The target is integration host factor subunit beta.

Target sequence: MKKTDLISSIFDSCNISKSDAKNSVEVILQKITDSIVSGDGVEVRGFGAFNKKHRKARQGINPKTGQKTQVEEKSVPSFKAGKSLKDLVNKSSD

Starting minibinder sequence: PMSLRDIAADLASQPGMLLAAIAANELDRRIQRPLRSKDGGRRALEIGEAMHEGVEETFEDYQ

A model of the two together, with the target as the first chain:
């Protein structure tokens, strides 16, 4: 499922133009991203959380050249499913 | 940490953001409703994957 599927879902649910749905989803995603960047994150009850994940600086190897390169410390967005969601998915599939 | 409902409330307080606030509340309902059904976990997870992809794309734009 992709971002465009989210837009279509909101378009159908809210009975608004496709353009307004797109803008609304993008504003929502921007707000989630802002919270992640600030370090506060977003939690959805019973579902999971979106947080900033910290990648440690490491020395790596360029696979093309075999040369050592410095891999800089960086942050990426991360989603972690909550226990309740994991349990629900496991029970319905198993 | 902020919730989708917190985001909706914040948007509702901003001029011109009411439609996005309504959409944020609807998105929360679309996540919460499936969590109460036997097949809802898969649908909720699919929504989460779409949100995660959208956040990754948006996060790249910050850089």
């Amino acid at each position: 499922m992709k971002k465009t599927d989210l837009i279509s879902s909101i378009f159908d649910s809210c009975n608004i133009s496709k353009s307004d749905a797109k803008n609304s989803v993008e504003v929502i995603l921007q707000k989630i991203t802002d919270s992640i960047v600030s370090g506060d994150g977003v939690e959805v009850r019973g579902f999971g959380a979106f947080n900033k994940k910290h990648r440690k600086a490491r020395q790596g190897i360029n696979p093309k050249t075999g040369q050592k390169t410095q891999v800089e410390e960086k942050s990426v967005p991360s989603f972690k499913a909550g226990k309740s969601l994991k349990d629900l998915v496991n029970k319905s599939s198993d | 940490p902020m919730s989708l409902r917190d985001i909706a409330a914040d948007l509702a307080s901003q001029p011109g953001m009411l439609l996005a606030a309504i959409a944020a509340n609807e998105l929360d309902r679309r996540i919460q409703r499936p969590l109460r059904s036997k097949d809802g976990g898969r649908r909720a997870l699919e929504i989460g994957e779409a949100m995660h992809e959208g956040v990754e794309e948006t996060f790249e734009d910050y850089q």

Every structure and outcome here is a computed prediction, and none has been confirmed by experiment.

Does L11->M/E53->P in the binder reduce predicted binding to the target?

Result: Yes, sharply. In the starting design, binder L11 rests against target V27 and K31, and binder E53 against target K2. The candidate cannot be placed reliably on the target. Proline may disrupt the binder's third helix, though the two substitutions cannot be judged separately.

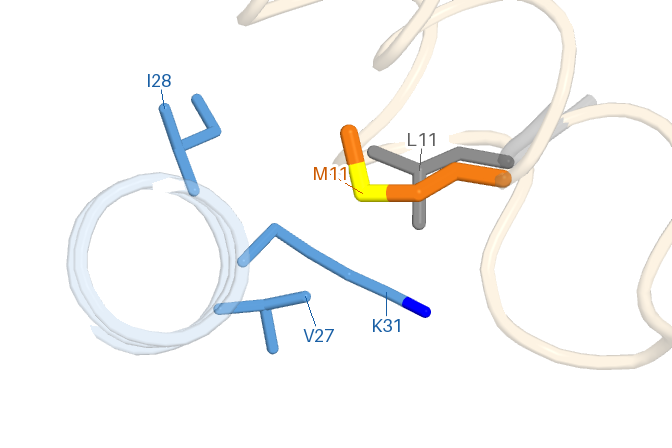
L11->M beside target V27, I28 and K31, with the old side chain gray, the new one orange and target residues blue. Throughout, dashed lines are the polar contacts of just the one model drawn; some don't hold up in repeat predictions, and the text doesn't count them.

Is the K38->N candidate predicted to bind more tightly or more loosely than the running best?

Result: Far more loosely. Binder K38 sits in a loop and only grazes target S92, yet with asparagine there, no dependable bound arrangement emerges. So faint a contact does not explain the loss.

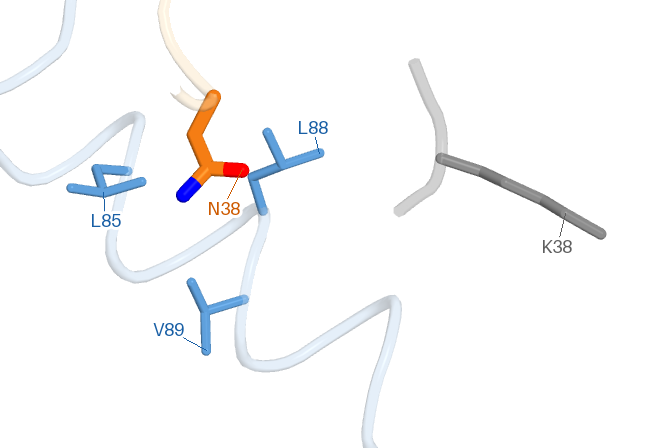
K38->N, laid onto the earlier design's pose, with target L85, L88 and V89.

If A23->V/A50->E were built, would it be expected to beat the running best?

Result: Probably not; it is predicted to fall short. In helix 2, binder V23 settles against target I10, S24 and I28, which alanine only brushes. In helix 3, binder E50 keeps target L6 but loses M1 and K2, while binder E26 drops its hydrogen bond to target S13. Either larger side chain may be upsetting a close fit.

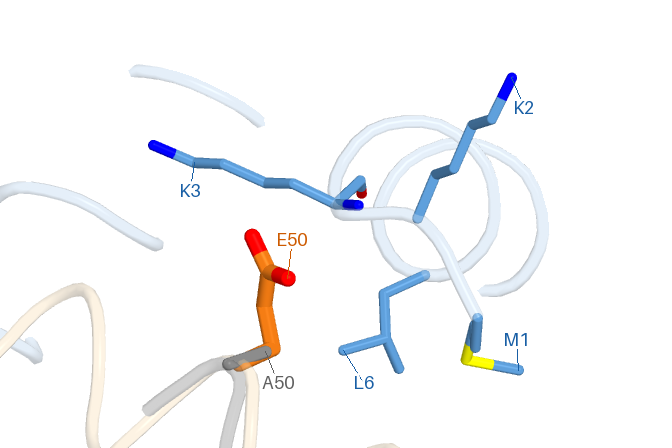
A50->E with target M1, K2, K3 and L6.

Does L45->P/T58->S leave the target more firmly bound in the prediction?

Result: No, much less firmly. Binder L45 originally meets target L85, and binder T58 meets target Q30 and T33. Neither replacement holds a consistent contact, and the binder shifts position. A proline within helix 3 is a plausible cause, since it cannot donate a backbone hydrogen bond, but serine also removes a methyl group from the interface.

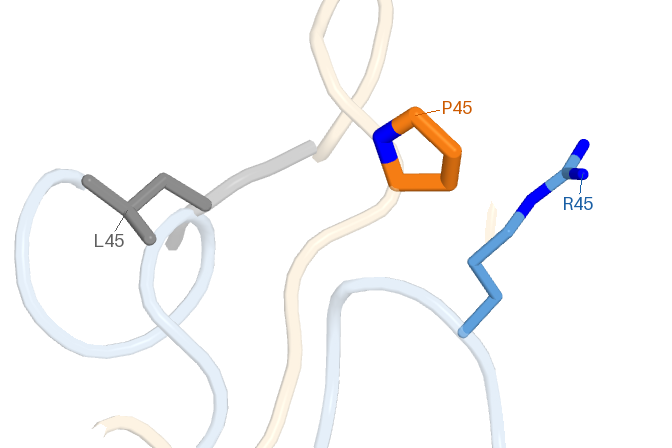
L45->P with target R45, the old binder laid onto the new pose.

Is S3->L predicted to improve on the running best?

Result: No, they are roughly equal. Leucine in the binder's opening loop lies against target E43, which serine hardly reaches, and binder L4 gains a backbone hydrogen bond to that residue. Binder M17 loses target V27, perhaps offsetting the gain.

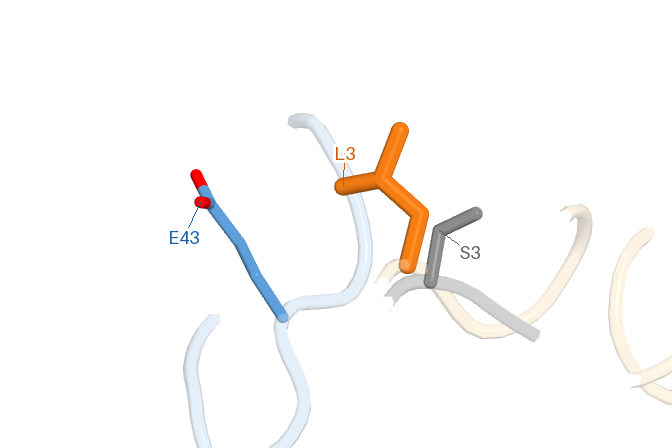
S3->L beside target E43.

Does M2->N/E53->Q weaken modelled binding?

Result: No, binding holds. Binder N2 keeps the backbone hydrogen bond to target E43 but not the one to G41, and binder Q53 touches target K2 as glutamate does. The negative charge at binder position 53 appears dispensable.

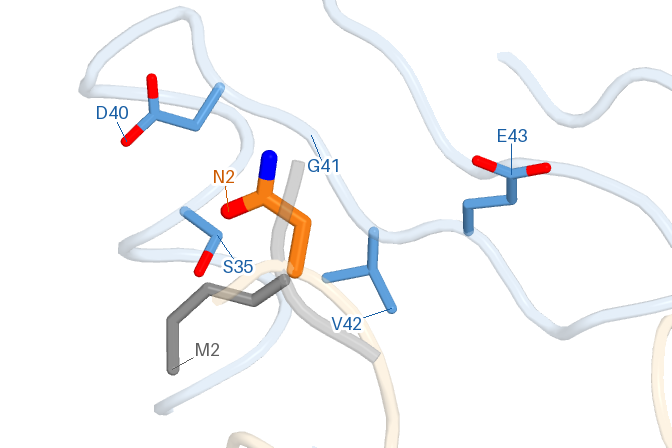
M2->N with target S35, D40, G41, V42 and E43.

Does P34->L make predicted binding tighter or looser?

Result: Tighter, and this candidate becomes the running best. Binder P34, in helix 2, has no lasting target contact, and leucine only skims target L88. The gains lie elsewhere: binder L35 reaches target L85, while binder H52 meets target S78 and hydrogen bonds to the backbone of target P77. Removing proline may let the helix settle more favorably.

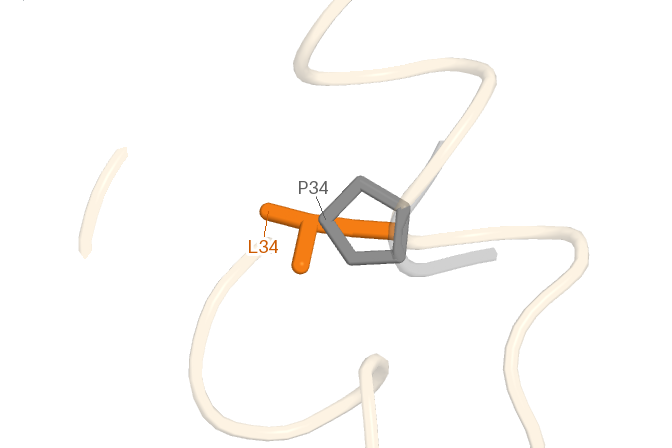
P34->L, with no target residue near enough to be drawn.

Would an I22->K candidate be expected to outdo the running best?

Result: Probably not; they come out even. Isoleucine and lysine at this helix 2 position both make only glancing contact with target C14, which may be why adding a charge matters so little.

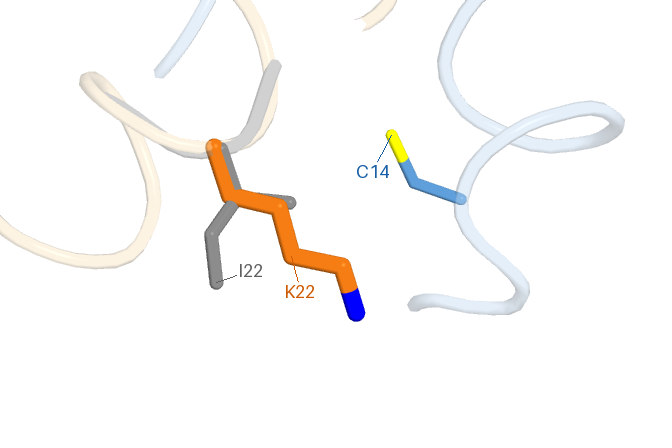
I22->K beside target C14.

Is the target predicted to be held more firmly after R30->S/L35->V?

Result: No, just as firmly. In helix 2, binder R30 hydrogen bonds to target S9 and S13, and serine gives up those bonds. Binder V35 retains leucine's contacts with target G46 and F47 but loses L85. The arginine's bonds may be worth little, or new contacts with target M1 and L6 may compensate.

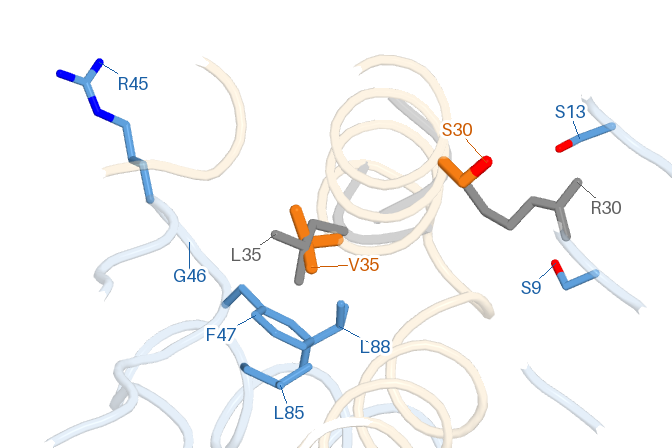
L35->V and R30->S with target S9, S13, G46, F47 and L85.

Does L34->K/E46->K count as a predicted improvement?

Result: No, it is about level. Binder K34 grazes target L88 just as leucine does, and binder position 46, in helix 3, stays against target M1 despite its reversed charge. This suggests that the earlier gain at position 34 owes more to removing proline than to adding a hydrophobic side chain.

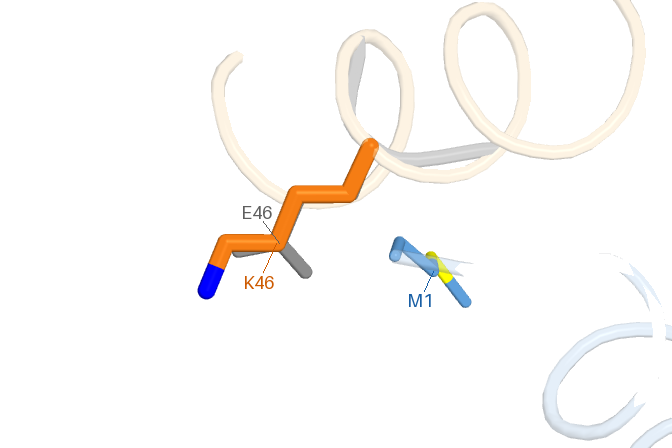
E46->K beside target M1.

Does H52->L/F59->Y reduce computed binding?

Result: No, it holds steady. In helix 3, binder L52 trades histidine's hydrogen bond to the backbone of target P77 for packing there, and keeps target S78 and F79. Binder Y59 preserves most of phenylalanine's contacts, losing target V76 but hydrogen bonding to the backbone of target S75. Both replacements remain bulky, which probably suits this surface.

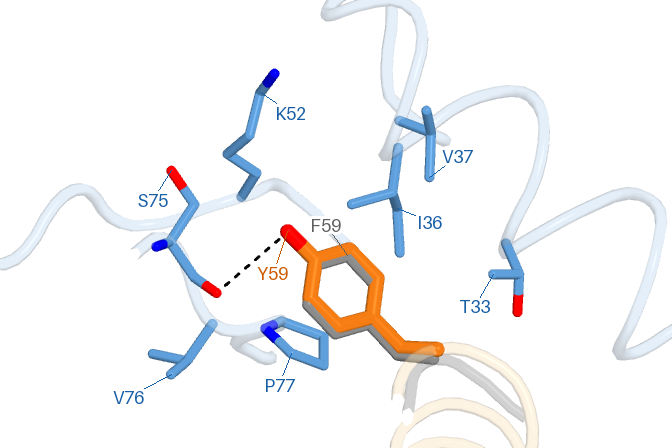
F59->Y with target T33, V37, S75, V76 and P77.

Should we expect L11->I/I31->A to bind more tightly or more loosely than the running best?

Result: More loosely, by prediction. Binder I11, in helix 1, keeps target V27 and K31 and adds I28. Binder A31, in helix 2, still touches target F47, but alanine offers an aromatic ring much less surface than isoleucine. That may be the cost, although the branching at position 11 could also contribute.

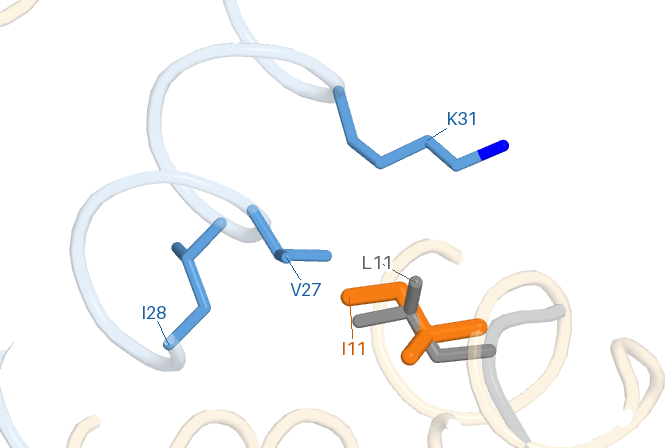
L11->I with target V27, I28 and K31.

If T58->I/Y62->Q were made, would it be expected to beat the running best?

Result: Most likely, yes, and both substitutions join P34->L in the running best. Near the end of helix 3, binder I58 keeps threonine's contacts with target Q30 and T33 and adds L29. Binder Q62 retains tyrosine's hydrogen bond to target Q30 while giving up T33, D34 and V37. Elsewhere, binder Q14 gains a hydrogen bond to target K31, and binder A23 and E26 meet target F11. Isoleucine against leucine is an appealing hydrophobic match, but neither substitution is tested alone.

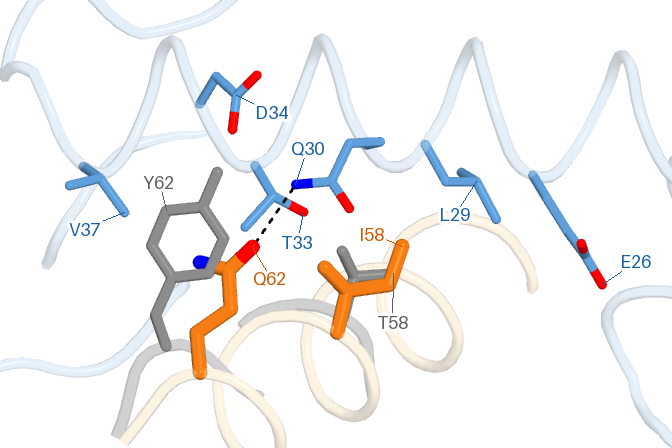
T58->I and Y62->Q with target L29, Q30, T33, D34 and V37.

Does A44->K/E53->D give a firmer modelled hold on the target?

Result: No, a far weaker one. Binder A44, in helix 3, sits against target F47, whereas lysine meets target L85 instead. Binder D53 loses glutamate's contact with target K3. A long, charged side chain probably fits poorly among those hydrophobic residues, and aspartate, shorter and less suited to helices than glutamate, may add to the damage.

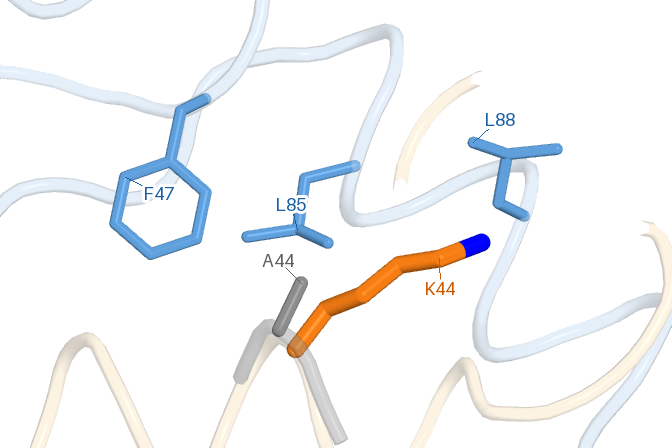
A44->K with target F47, L85 and L88.

Is A44->V/I47->A predicted to be a step forward?

Result: No, a large step backward. Binder V44 keeps target F47 and adds L85, while shrinking binder I47, a helical turn away, nearly removes its contact with target I10. Valine may crowd a site sized for alanine, the smaller residue at 47 may leave a gap, or both.

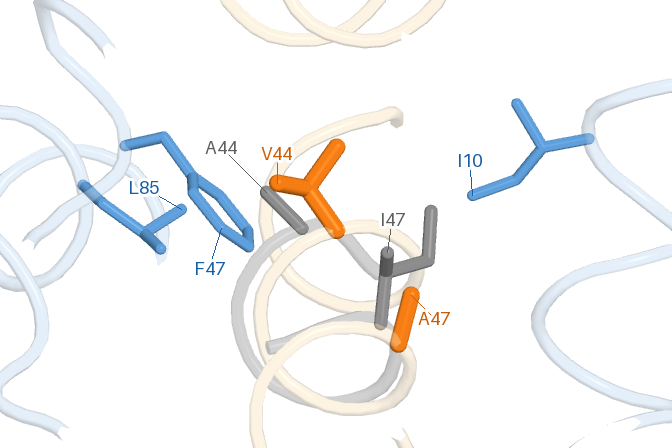
A44->V and I47->A with target I10, F47 and L85.

Does Q32->R lower predicted binding?

Result: Yes, it does. Binder Q32, in helix 2, hydrogen bonds to the backbone of target R45, while arginine finds no stable partner. Binder R30 also loses its bond to the backbone of target I10. Glutamine's neutral amide probably suits this spot better than a positive charge near a target arginine.

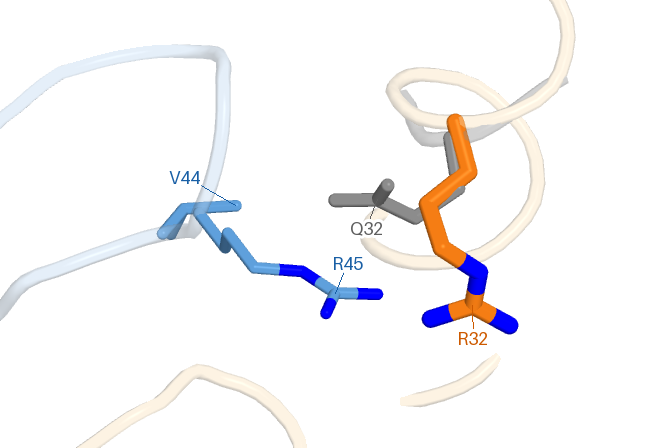
Q32->R with target V44 and R45.

Is modelled binding tighter or looser with R30->I?

Result: Neither; it is about the same. Isoleucine gives up arginine's hydrogen bonds to target I10 and S13, but binder E26 now bonds to target S13, and binder L27 meets target I10. As with the earlier serine, other contacts seem able to cover for the arginine.

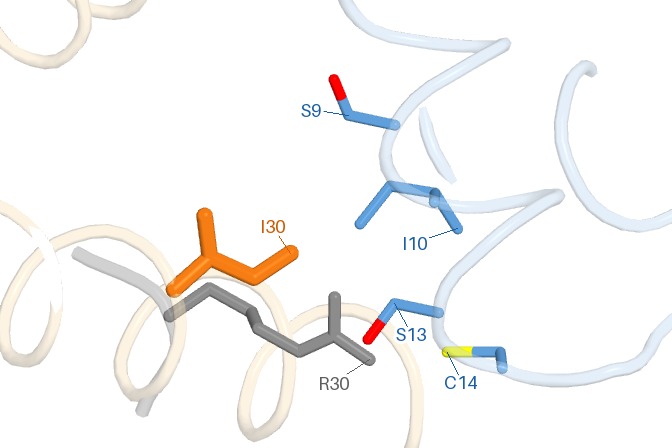
R30->I with target S9, I10, S13 and C14.

Would a P1->M candidate be expected to surpass the running best?

Result: Probably not; the prediction puts it behind. Binder P1 touches target E43. Methionine keeps that contact, adds target G41 and V42, and forms a backbone hydrogen bond with target D40. Binder Q14 loses its bond to target K31, but the local contacts do not explain the decline.

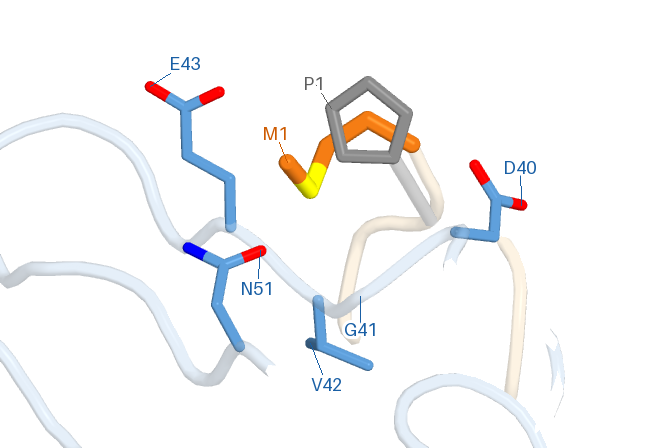
P1->M with target D40, G41, V42 and E43.

Does V55->M leave the target more firmly bound in the model?

Result: No, less firmly. Binder V55, in helix 3, nestles against target I32 and P77. Methionine also reaches target L29, I36 and F50, but neighboring binder M51 loses target I7 and F47. The longer side chain may win its contacts by displacing its neighbor.

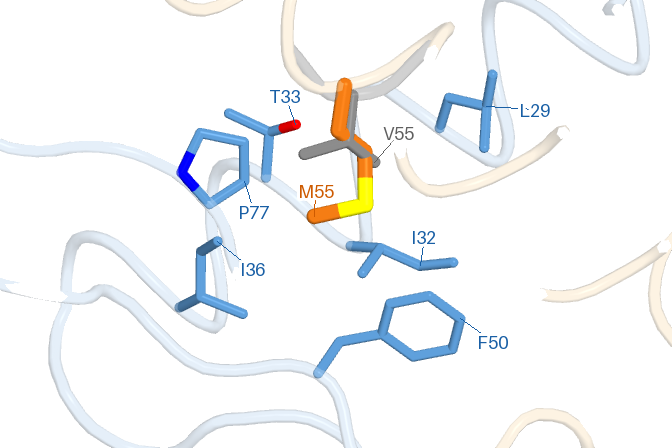
V55->M with target L29, I32, I36, F50 and P77.

The best design overall carries P34->L/T58->I/Y62->Q and is predicted to bind far better than the start, with a confidently modelled interface.

Final sequence: PMSLRDIAADLASQPGMLLAAIAANELDRRIQRLLRSKDGGRRALEIGEAMHEGVEEIFEDQQ

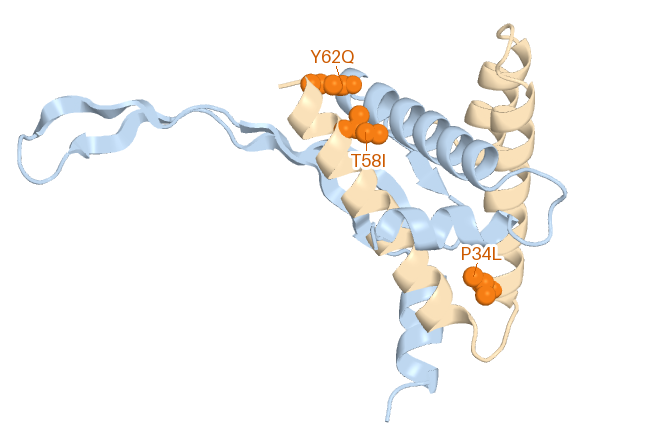
The whole final complex, with the target pale blue, the binder pale orange and side chains that differ from the start as orange spheres.

For this target, the predictions favor a broad hydrophobic face with closely fitted side chains. Binder I31, L35, A44 and M51 surround target F47, while binder I7, L11 and A20 line the target helix bearing V27 and K31. Along helix 3, they favor alanine at 44, substantial hydrophobic residues at 45 and 47, compact valine at 55 and an aromatic ring at 59. Isoleucine at 58 and glutamine at 62 are favored as a pair, near target L29 and Q30.

Among polar contacts, the predictions support keeping binder Q32 against the backbone of target R45. They also favor binder P1 and K38, for unclear reasons, whereas binder positions 3, 22, 30 and 46 tolerate change, and 34 accepts leucine or lysine. They argue against proline within the helices, extra bulk at 44 or 55, and trimming 31 or 47 to alanine, although several of those warnings rest on paired substitutions.